Client: My target is a PhnB-like domain-containing protein with this sequence: MVLQAFINFNGNCREAVEFYAKTFGVEKQPMMTFGEMPDPDFPMTEDVKKRILYTALNIDGHNLMFSDTMPGMPFVAGNNMSLTYSTKDKKKIEKLFNALKKDGKVAMELQETFWSGFYGMVTDKFGIQWQLSLDDGKM

The starting binder is an antibody Fv: VH: QVQLVQSGAEVKKPGASVKVSCKAFGYTFTKYIIHWVRQAPGQGLEWVGWIDPKNGGTNYAQKFQGRVTMTRDTSISTAYMELSRLRSDDTAVYYCARYHHVVMVFNIWGQGTMVTVSS VL: DIQMTQSPSSVSASVGDRVTIACRASESIEAYLNWYQQRPGKAPQLLIYAASNLLSGVPSRFSGSGSGTDFTLTINSLQPEDFATYYCQQINYDSATFGGGTKLEIK

A model of the two together, with the target as the first chain:
């Protein structure tokens, strides 16, 4: 049994996944598209056919799953969830934070906190909230 | 053409079992969950459960837990619903419906199978 | 666990009338609400998904609105072929729940 995160986008999933694969240095997996599920009741433009029905990335042994929503379905980006990446490698924390903050919004610059000697918070350009935390045993 | 074709009407006695089939045409059977919905004469729609044809996973409404079994045969693109220990209030038309998970709808329905339970 | 309440249970109206059918969920379902039409002796047919989106081929006289707990289906300029029973439906990853239905009778 495993708990996994599934991130929804509203049309830019492919761009986001390519960005995360490059940022985390992991291989892209096959991407299943909406065009692979044709249905006359839901005719699709070429742009909609290219939307991602499902894909995933394996980051340090953990799957992160991704899809696009169909146009017309509810989609609301929220601020009450974030992904936390922890590692003992301080240089990797800095590298990842700098990559994620490009065209994003920094909520907390990398700094010492009572729970981690190197911690930052950033919302990336796709609206996904990240916490990056050095795993140094403080918590 | 995309369609679901169900088996013919059944007449059963109380205590018996019935197995209704739902054959898929015109699409990749394993890509869509099949739901089962019943409707007693003059009554509304009642959800029975679903089966995922890809892996055989199921989920049943609490009311039917222990009496319903949903199966599939992917080689003939067919889903089945078996209801056991039948009683007169199981008399209904039983529908299968294809679930489109991207838009979360039942947009393709079988024609229905009348199951009559009488003593 | 989610209960869907439709009102009215039946309505009698004339061709050309505007008819509104209400559906209420026992808790917020955001906009995950579908509407089905069932003609006598036929399987249900999807009309509207995600509260307000018409299925391809559904006449523009049908419309849906609402979010959260309160939803409506409206038929503007009722036609003879609209005689049917209408069901709202909540659906999630786990299960589906139908409203009790609204029977539309045309005078």
């Amino acid at each position: 049994m495993v708990l996994q995160a599934f991130i929804n986008f509203n049309g830019n999933c492919r761009e986001a996944v390519e960005f995360y694969a490059k940022t985390f240095g992991v291989e892209k997996q096959p991407m299943m598209t909406f065009g692979e599920m044709p249905d006359p009741d839901f005719p699709m433009t070429e742009d909609v056919k290219k939307r991602i029905l499902y894909t995933a990335l394996n980051i340090d042994g953990h799957n992160l799953m991704f899809s696009d929503t169909m146009p017309g379905m509810p989609f609301v980006a929220g601020n009450n969830m974030s992904l936390t990446y922890s590692t003992k490698d301080k240089k990797k924390i800095e590298k990842l934070f700098n990559a994620l903050k490009k065209d994003g919004k920094v909520a907390m610059e990398l700094q010492e906190t009572f729970w981690s000697g190197f911690y930052g918070m950033v919302t990336d350009k796709f609206g996904i909230q990240w916490q990056l935390s050095l795993d140094d045993g403080k918590m | 053409q995309v369609q679901l074709v169900q088996s013919g009407a059944e007449v059963k006695k109380p205590g018996a079992s019935v197995k209704v089939s739902c054959k898929a045409f015109g699409y990749t059977f394993t890509k869509y969950i099949i739901h089962w919905v019943r409707q007693a004469p003059g009554q509304g729609l009642e959800w029975v459960g679903w089966i995922d044809p890809k892996n055989g996973g199921t989920n049943y409404a609490q009311k039917f837990q222990g009496r319903v079994t949903m199966t599939r045969d992917t080689s003939i693109s067919t889903a089945y619903m078996e209801l056991s220990r039948l009683r007169s209030d199981d008399t209904a038309v039983y529908y299968c419906a294809r679930y489109h998970h991207v838009v979360m709808v039942f947009n393709i329905w079988g024609q229905g199978t009348m199951v009559t339970v009488s003593s | 666990d989610i209960q869907m309440t439709q009102s009215p249970s039946s309505v009698s109206a004339s061709v050309g009338d505007r008819v509104t059918i209400a559906c209420r969920a026992s808790e917020s379902i955001e906009a995950y609400l579908n509407w089905y039409q069932q003609r006598p002796g036929k399987a249900p047919q999807l009309l509207i998904y995600a509260a307000s989106n018409l299925l391809s081929g559904v006449p523009s006289r049908f419309s849906g609105s609402g979010s959260g707990t309160d939803f409506t289906l409206t038929i503007n300029s009722l036609q003879p072929e609209d005689f049917a029973t209408y069901y709202c439906q909540q659906i999630n990853y786990d299960s589906a729940t139908f409203g009790g239905g609204t029977k539309l009778e045309i005078k």

Where does it sit on the target?

Consultant: The site is mostly loops. It offers hydrophobic side chains, including F34, M37, F42, L53, M70 and M73, beside the acidic D39 and D41. The antibody's CDR-H3 reaches both kinds of surface, while VL lies against target D41 to P43 and G72 to P74. Numbering is sequential along each chain, with no antibody scheme applied. Every structure and outcome here is a computational prediction, and none comes from an experiment.

Client: What does VL Y93->F do?

Consultant: VL Y93, in CDR-L3, has no lasting contact with the target. The mutant ranks about level with the starting design, which remains the incumbent, meaning the best design so far. F93 finds no steady partner either, so the lost hydroxyl probably contributes little to the interface.

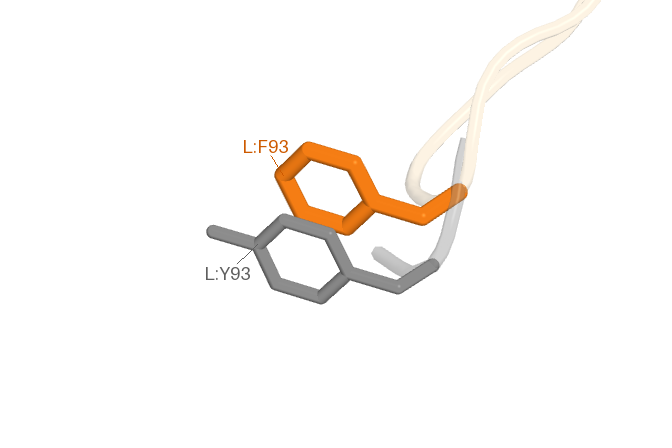
VL Y93->F has no target residue near enough to draw; close-ups show the old side chain in gray, the new one in orange and target residues in blue. The close-ups each come from a single predicted structure, whose polar contacts are dashed; the text follows the consensus of the predictions, so the two can differ.

Client: And VH H101->F?

Consultant: This CDR-H3 histidine rests against target M37 and L53. The calculation has no real preference, and the incumbent stays. The mutant cannot be placed reliably on the target, so I can't say whether phenylalanine keeps those contacts.

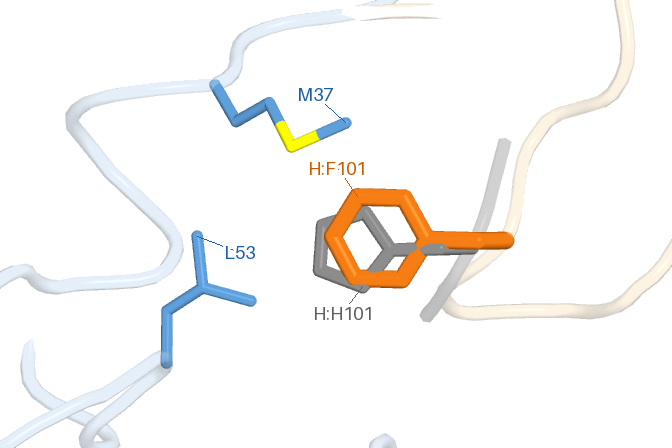
VH H101->F is shown with target M37 and L53.

Client: What about its neighbor, VH V102->L?

Consultant: The valine touches target F34 and M70. This mutant ranks far higher and becomes the incumbent. L102 keeps F34 and meets target M37 and L53 in place of M70. Leucine is one carbon longer and branches farther from the backbone, which probably lets it fill this hydrophobic patch better.

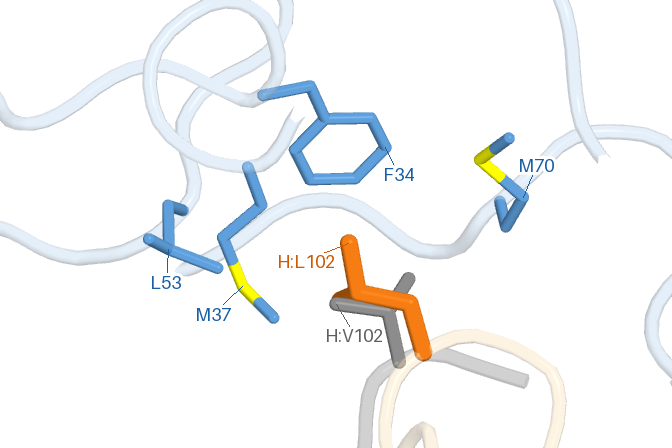
VH V102->L is shown among target F34, M37, L53 and M70.

Client: How does VH L102->F compare with that?

Consultant: It replaces the leucine lying against target F34, M37 and L53. The calculation disfavors it, so leucine stays. F102 touches M37 and L53 but not F34. Nearby, VH K31 gains contact with target M37 as VH H101 loses it, and VH H100 gains a hydrogen bond to target D39. My inference is that the larger, rigid ring fits less comfortably and makes its neighbors adjust.

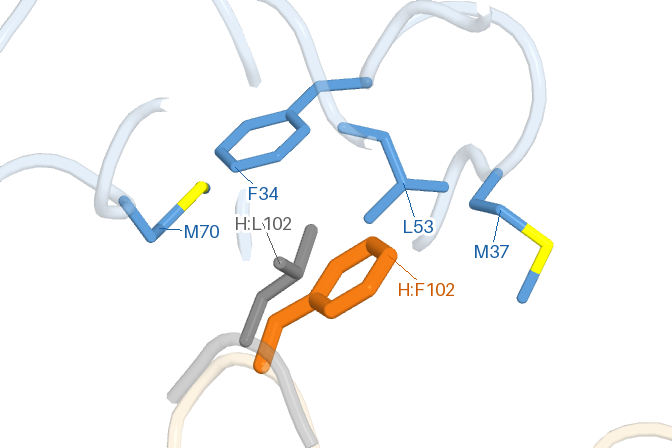
VH L102->F is shown with target F34, M37, L53 and M70.

Client: Suppose VH L102->I comes together with VL A50->V?

Consultant: VH L102 contacts target F34, M37 and L53, and VL A50, in CDR-L2, sits against target M73. The pair ranks far below the incumbent and is dropped. There is no dependable model of its contacts. Both new residues branch right beside the backbone and might crowd the interface, but their effects can't be separated.

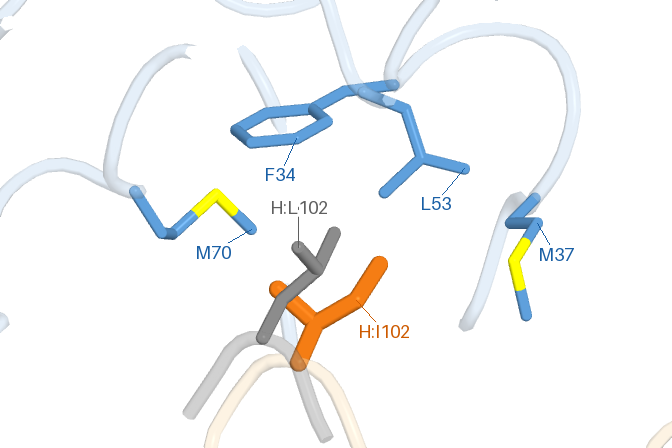
VH L102->I is shown with target F34, M37, L53 and M70.

Client: And VH L102->F with VL A50->M?

Consultant: Again the leucine starts against target F34, M37 and L53, and the alanine against target M73. This mutant is strongly disfavored, leaving the incumbent in place, and its position on the target is uncertain. Phenylalanine alone costs less in the same background, which suggests that methionine adds a penalty, perhaps because there is little room at VL 50.

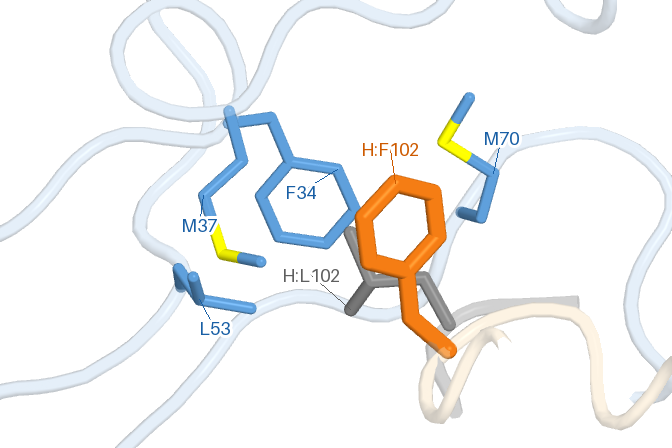
VH L102->F, one mutation of the pair, appears beside target F34, M37, L53 and M70.

Client: What happens with VL A31->G?

Consultant: This CDR-L1 alanine only grazes target P74. The ranking hardly moves, and the incumbent keeps its alanine. Glycine makes similarly faint contact with P74, so the methyl group seems to matter little at this edge of the site.

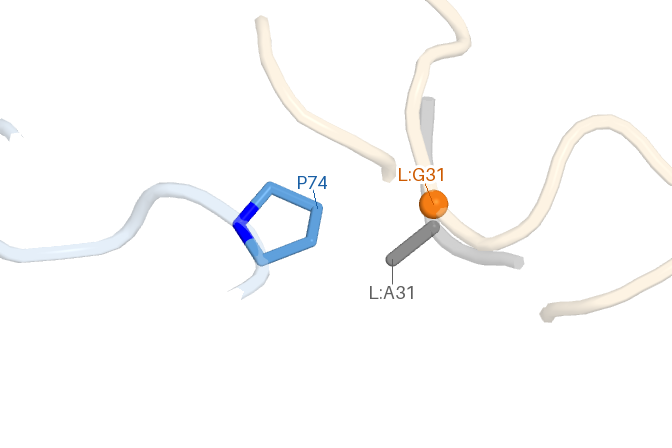
VL A31->G is shown near target P74.

Client: How about VL N53->D?

Consultant: The asparagine, in CDR-L2, forms a hydrogen bond to the backbone of target G72. The mutant ranks far lower and is not kept. Its placement is unreliable, so any explanation rests on chemistry. Asparagine can donate a hydrogen bond to a backbone carbonyl, whereas charged aspartate cannot. If that is the bond here, the mutation removes it and puts a negative charge beside an oxygen.

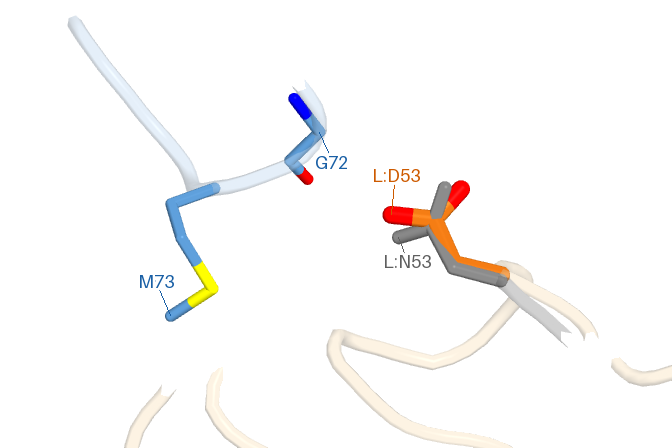
VL N53->D is laid onto the earlier design's pose, with target G72 and M73.

Client: What does VH V103->I give?

Consultant: This CDR-H3 valine nestles among target F42, M70 and M73. The calculation strongly disfavors isoleucine, so valine is retained. No trustworthy arrangement emerges for the mutant. Valine may already fill the space between those side chains, leaving no room for even one more carbon.

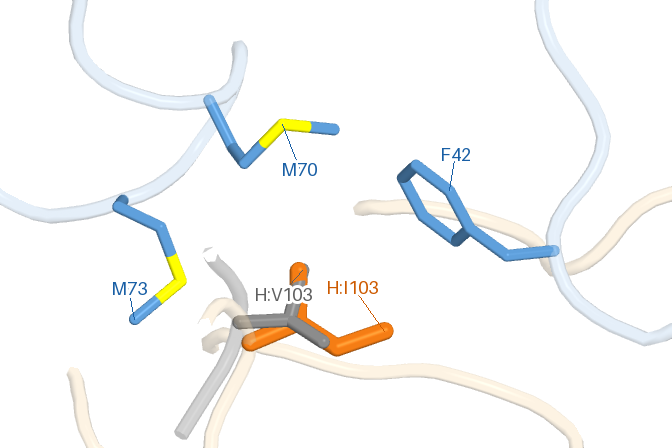
VH V103->I is shown among target F42, M70 and M73.

Client: And VH H100->N?

Consultant: In the incumbent, this CDR-H3 histidine lies against target D39 and F42. The mutant is favored by the calculation and takes over as incumbent, carrying VH L102 with it. N100 gives up the F42 contact and forms a hydrogen bond to D39. Its compact amide plausibly suits that carboxylate better than the ring does.

Shifts elsewhere may contribute too. VH V2 now reaches target P40, VH K31 reaches target M37, and VH L102 trades target L53 for M70, while VL S56 loses target P43.

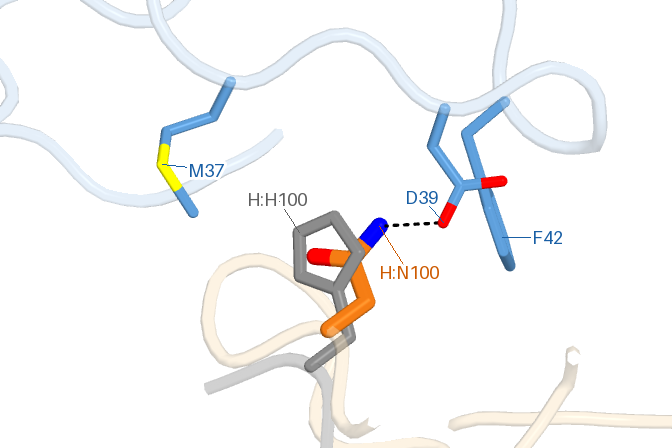
VH H100->N is shown with target M37, D39 and F42.

Client: What about VH L102->Y together with VH M104->L?

Consultant: The leucine now touches target F34 and M70, and the methionine, also in CDR-H3, touches target M73. Together the mutations rank far lower, and neither is carried forward. The new contacts can't be assigned with confidence. A poorly fitting tyrosine ring would agree with the phenylalanine result, but replacing the flexible methionine with a branched residue could also be responsible.

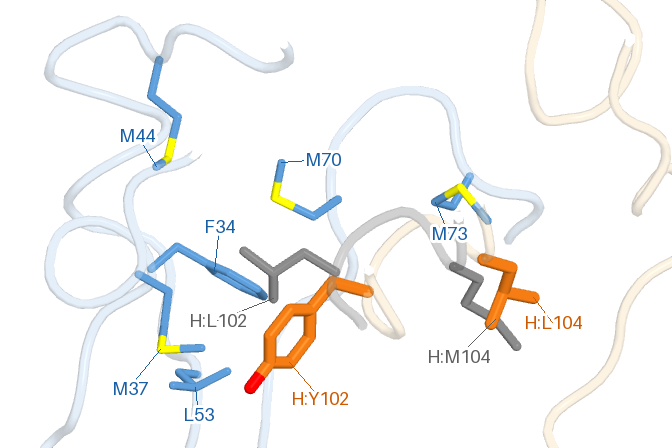
VH L102->Y and VH M104->L are shown with target F34, M37, M44, L53, M70 and M73.

Client: How does VH H101->Y fare?

Consultant: At this stage the histidine contacts target M37. Mutant and incumbent come out roughly even, so the histidine stays. Y101 merely brushes target L53. Since phenylalanine also leaves the ranking about the same, the histidine's particular contacts appear dispensable.

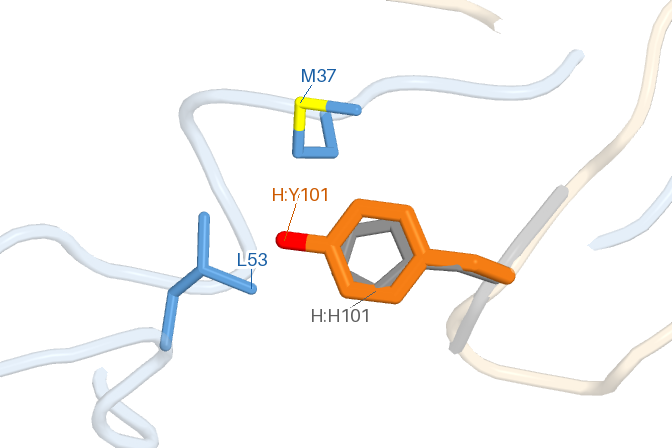
VH H101->Y is shown with target M37 and L53.

Client: And VH H101->M with VL L55->K?

Consultant: VH H101 rests on target M37, while VL L55, in CDR-L2, touches target D41 and F42. The pair ranks higher, and both mutations enter the new incumbent. M101 keeps the M37 contact, although VH K31 no longer leans on that residue. K55 loses F42 but stays against D41 and forms a salt bridge with it. Giving that acid a positive partner is a plausible source of the gain, but neither mutation appears alone, so neither can take the credit.

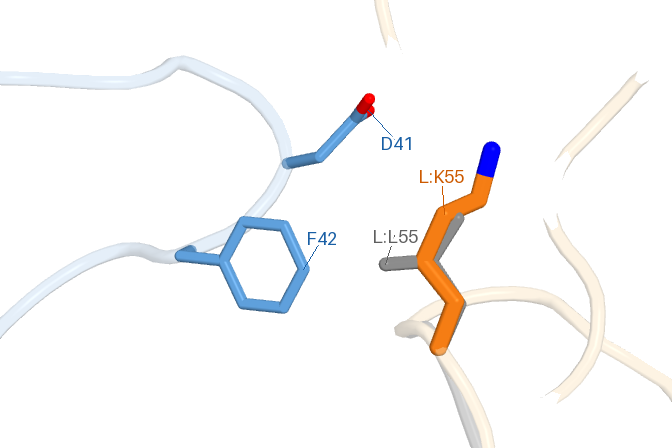
VL L55->K is shown with target D41 and F42.

Client: What about VH L102->F with VL S56->R?

Consultant: Here the leucine contacts target F34, M37 and M70, and the CDR-L2 serine just skims target D41. The combination is heavily disfavored, and the incumbent stands. F102 touches target F34, M37, M44, L53 and M70, while R56 forms a hydrogen bond to the backbone of target P40 and lies against target P43. These broader contacts don't explain the drop. The ring may again fit awkwardly despite all it touches, and the arginine's share is unknown.

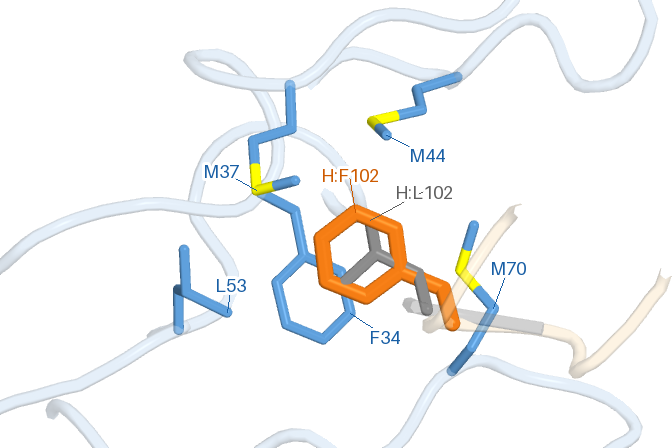
VH L102->F is shown among target F34, M37, M44, L53 and M70.

Client: Which design comes out best overall?

Consultant: The one carrying VH H100->N, VH H101->M, VH V102->L and VL L55->K. It ranks far higher than the start, and its interface is predicted with confidence.

Its sequence is: VH: QVQLVQSGAEVKKPGASVKVSCKAFGYTFTKYIIHWVRQAPGQGLEWVGWIDPKNGGTNYAQKFQGRVTMTRDTSISTAYMELSRLRSDDTAVYYCARYNMLVMVFNIWGQGTMVTVSS VL: DIQMTQSPSSVSASVGDRVTIACRASESIEAYLNWYQQRPGKAPQLLIYAASNLKSGVPSRFSGSGSGTDFTLTINSLQPEDFATYYCQQINYDSATFGGGTKLEIK

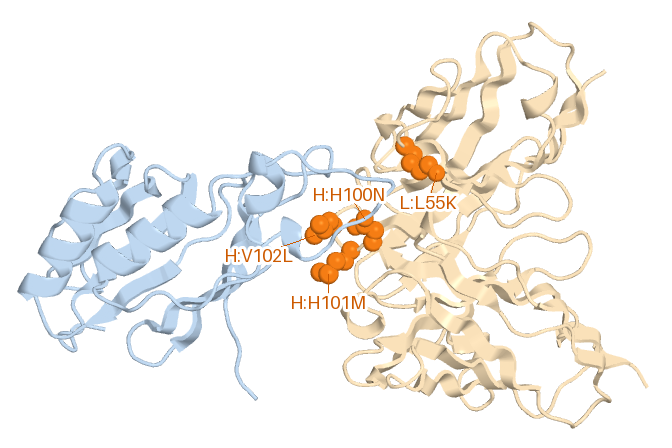
The whole final complex is shown with the target in pale blue, the binder in pale orange and the side chains that differ from the start as orange spheres.

Client: So what does this target want from a binder?

Consultant: The predictions favor closely fitted, nonaromatic hydrophobic side chains in the middle of CDR-H3. That means leucine at VH 102, against target F34, M37 and M70, and valine at VH 103, among target F42, M70 and M73. Around them, VH V105 and VL Y49 cover target F42, while VH M104, VL Y32, VL Y49 and the small VL A50 cover target M73.

They also favor hydrogen-bond donors and positive charges facing the acidic loop. Target D39 pairs with VH R98, N100 and N107, and target D41 with VH N107 and VL K55, though the evidence for that lysine is shared with VH M101. At VL 53, they prefer the asparagine that bonds to the backbone of target G72. VH 101 is more tolerant, and the conservative mutations at VL 31 and VL 93 make little difference.

The calculation argues against phenylalanine at VH 102, isoleucine at VH 103 and aspartate at VL 53. Isoleucine or tyrosine at VH 102, leucine at VH 104, valine or methionine at VL 50 and arginine at VL 56 are suspect too, but appear only in pairs. On this surface, predicted binding seems to depend more on matching shape and polarity than on adding bulk.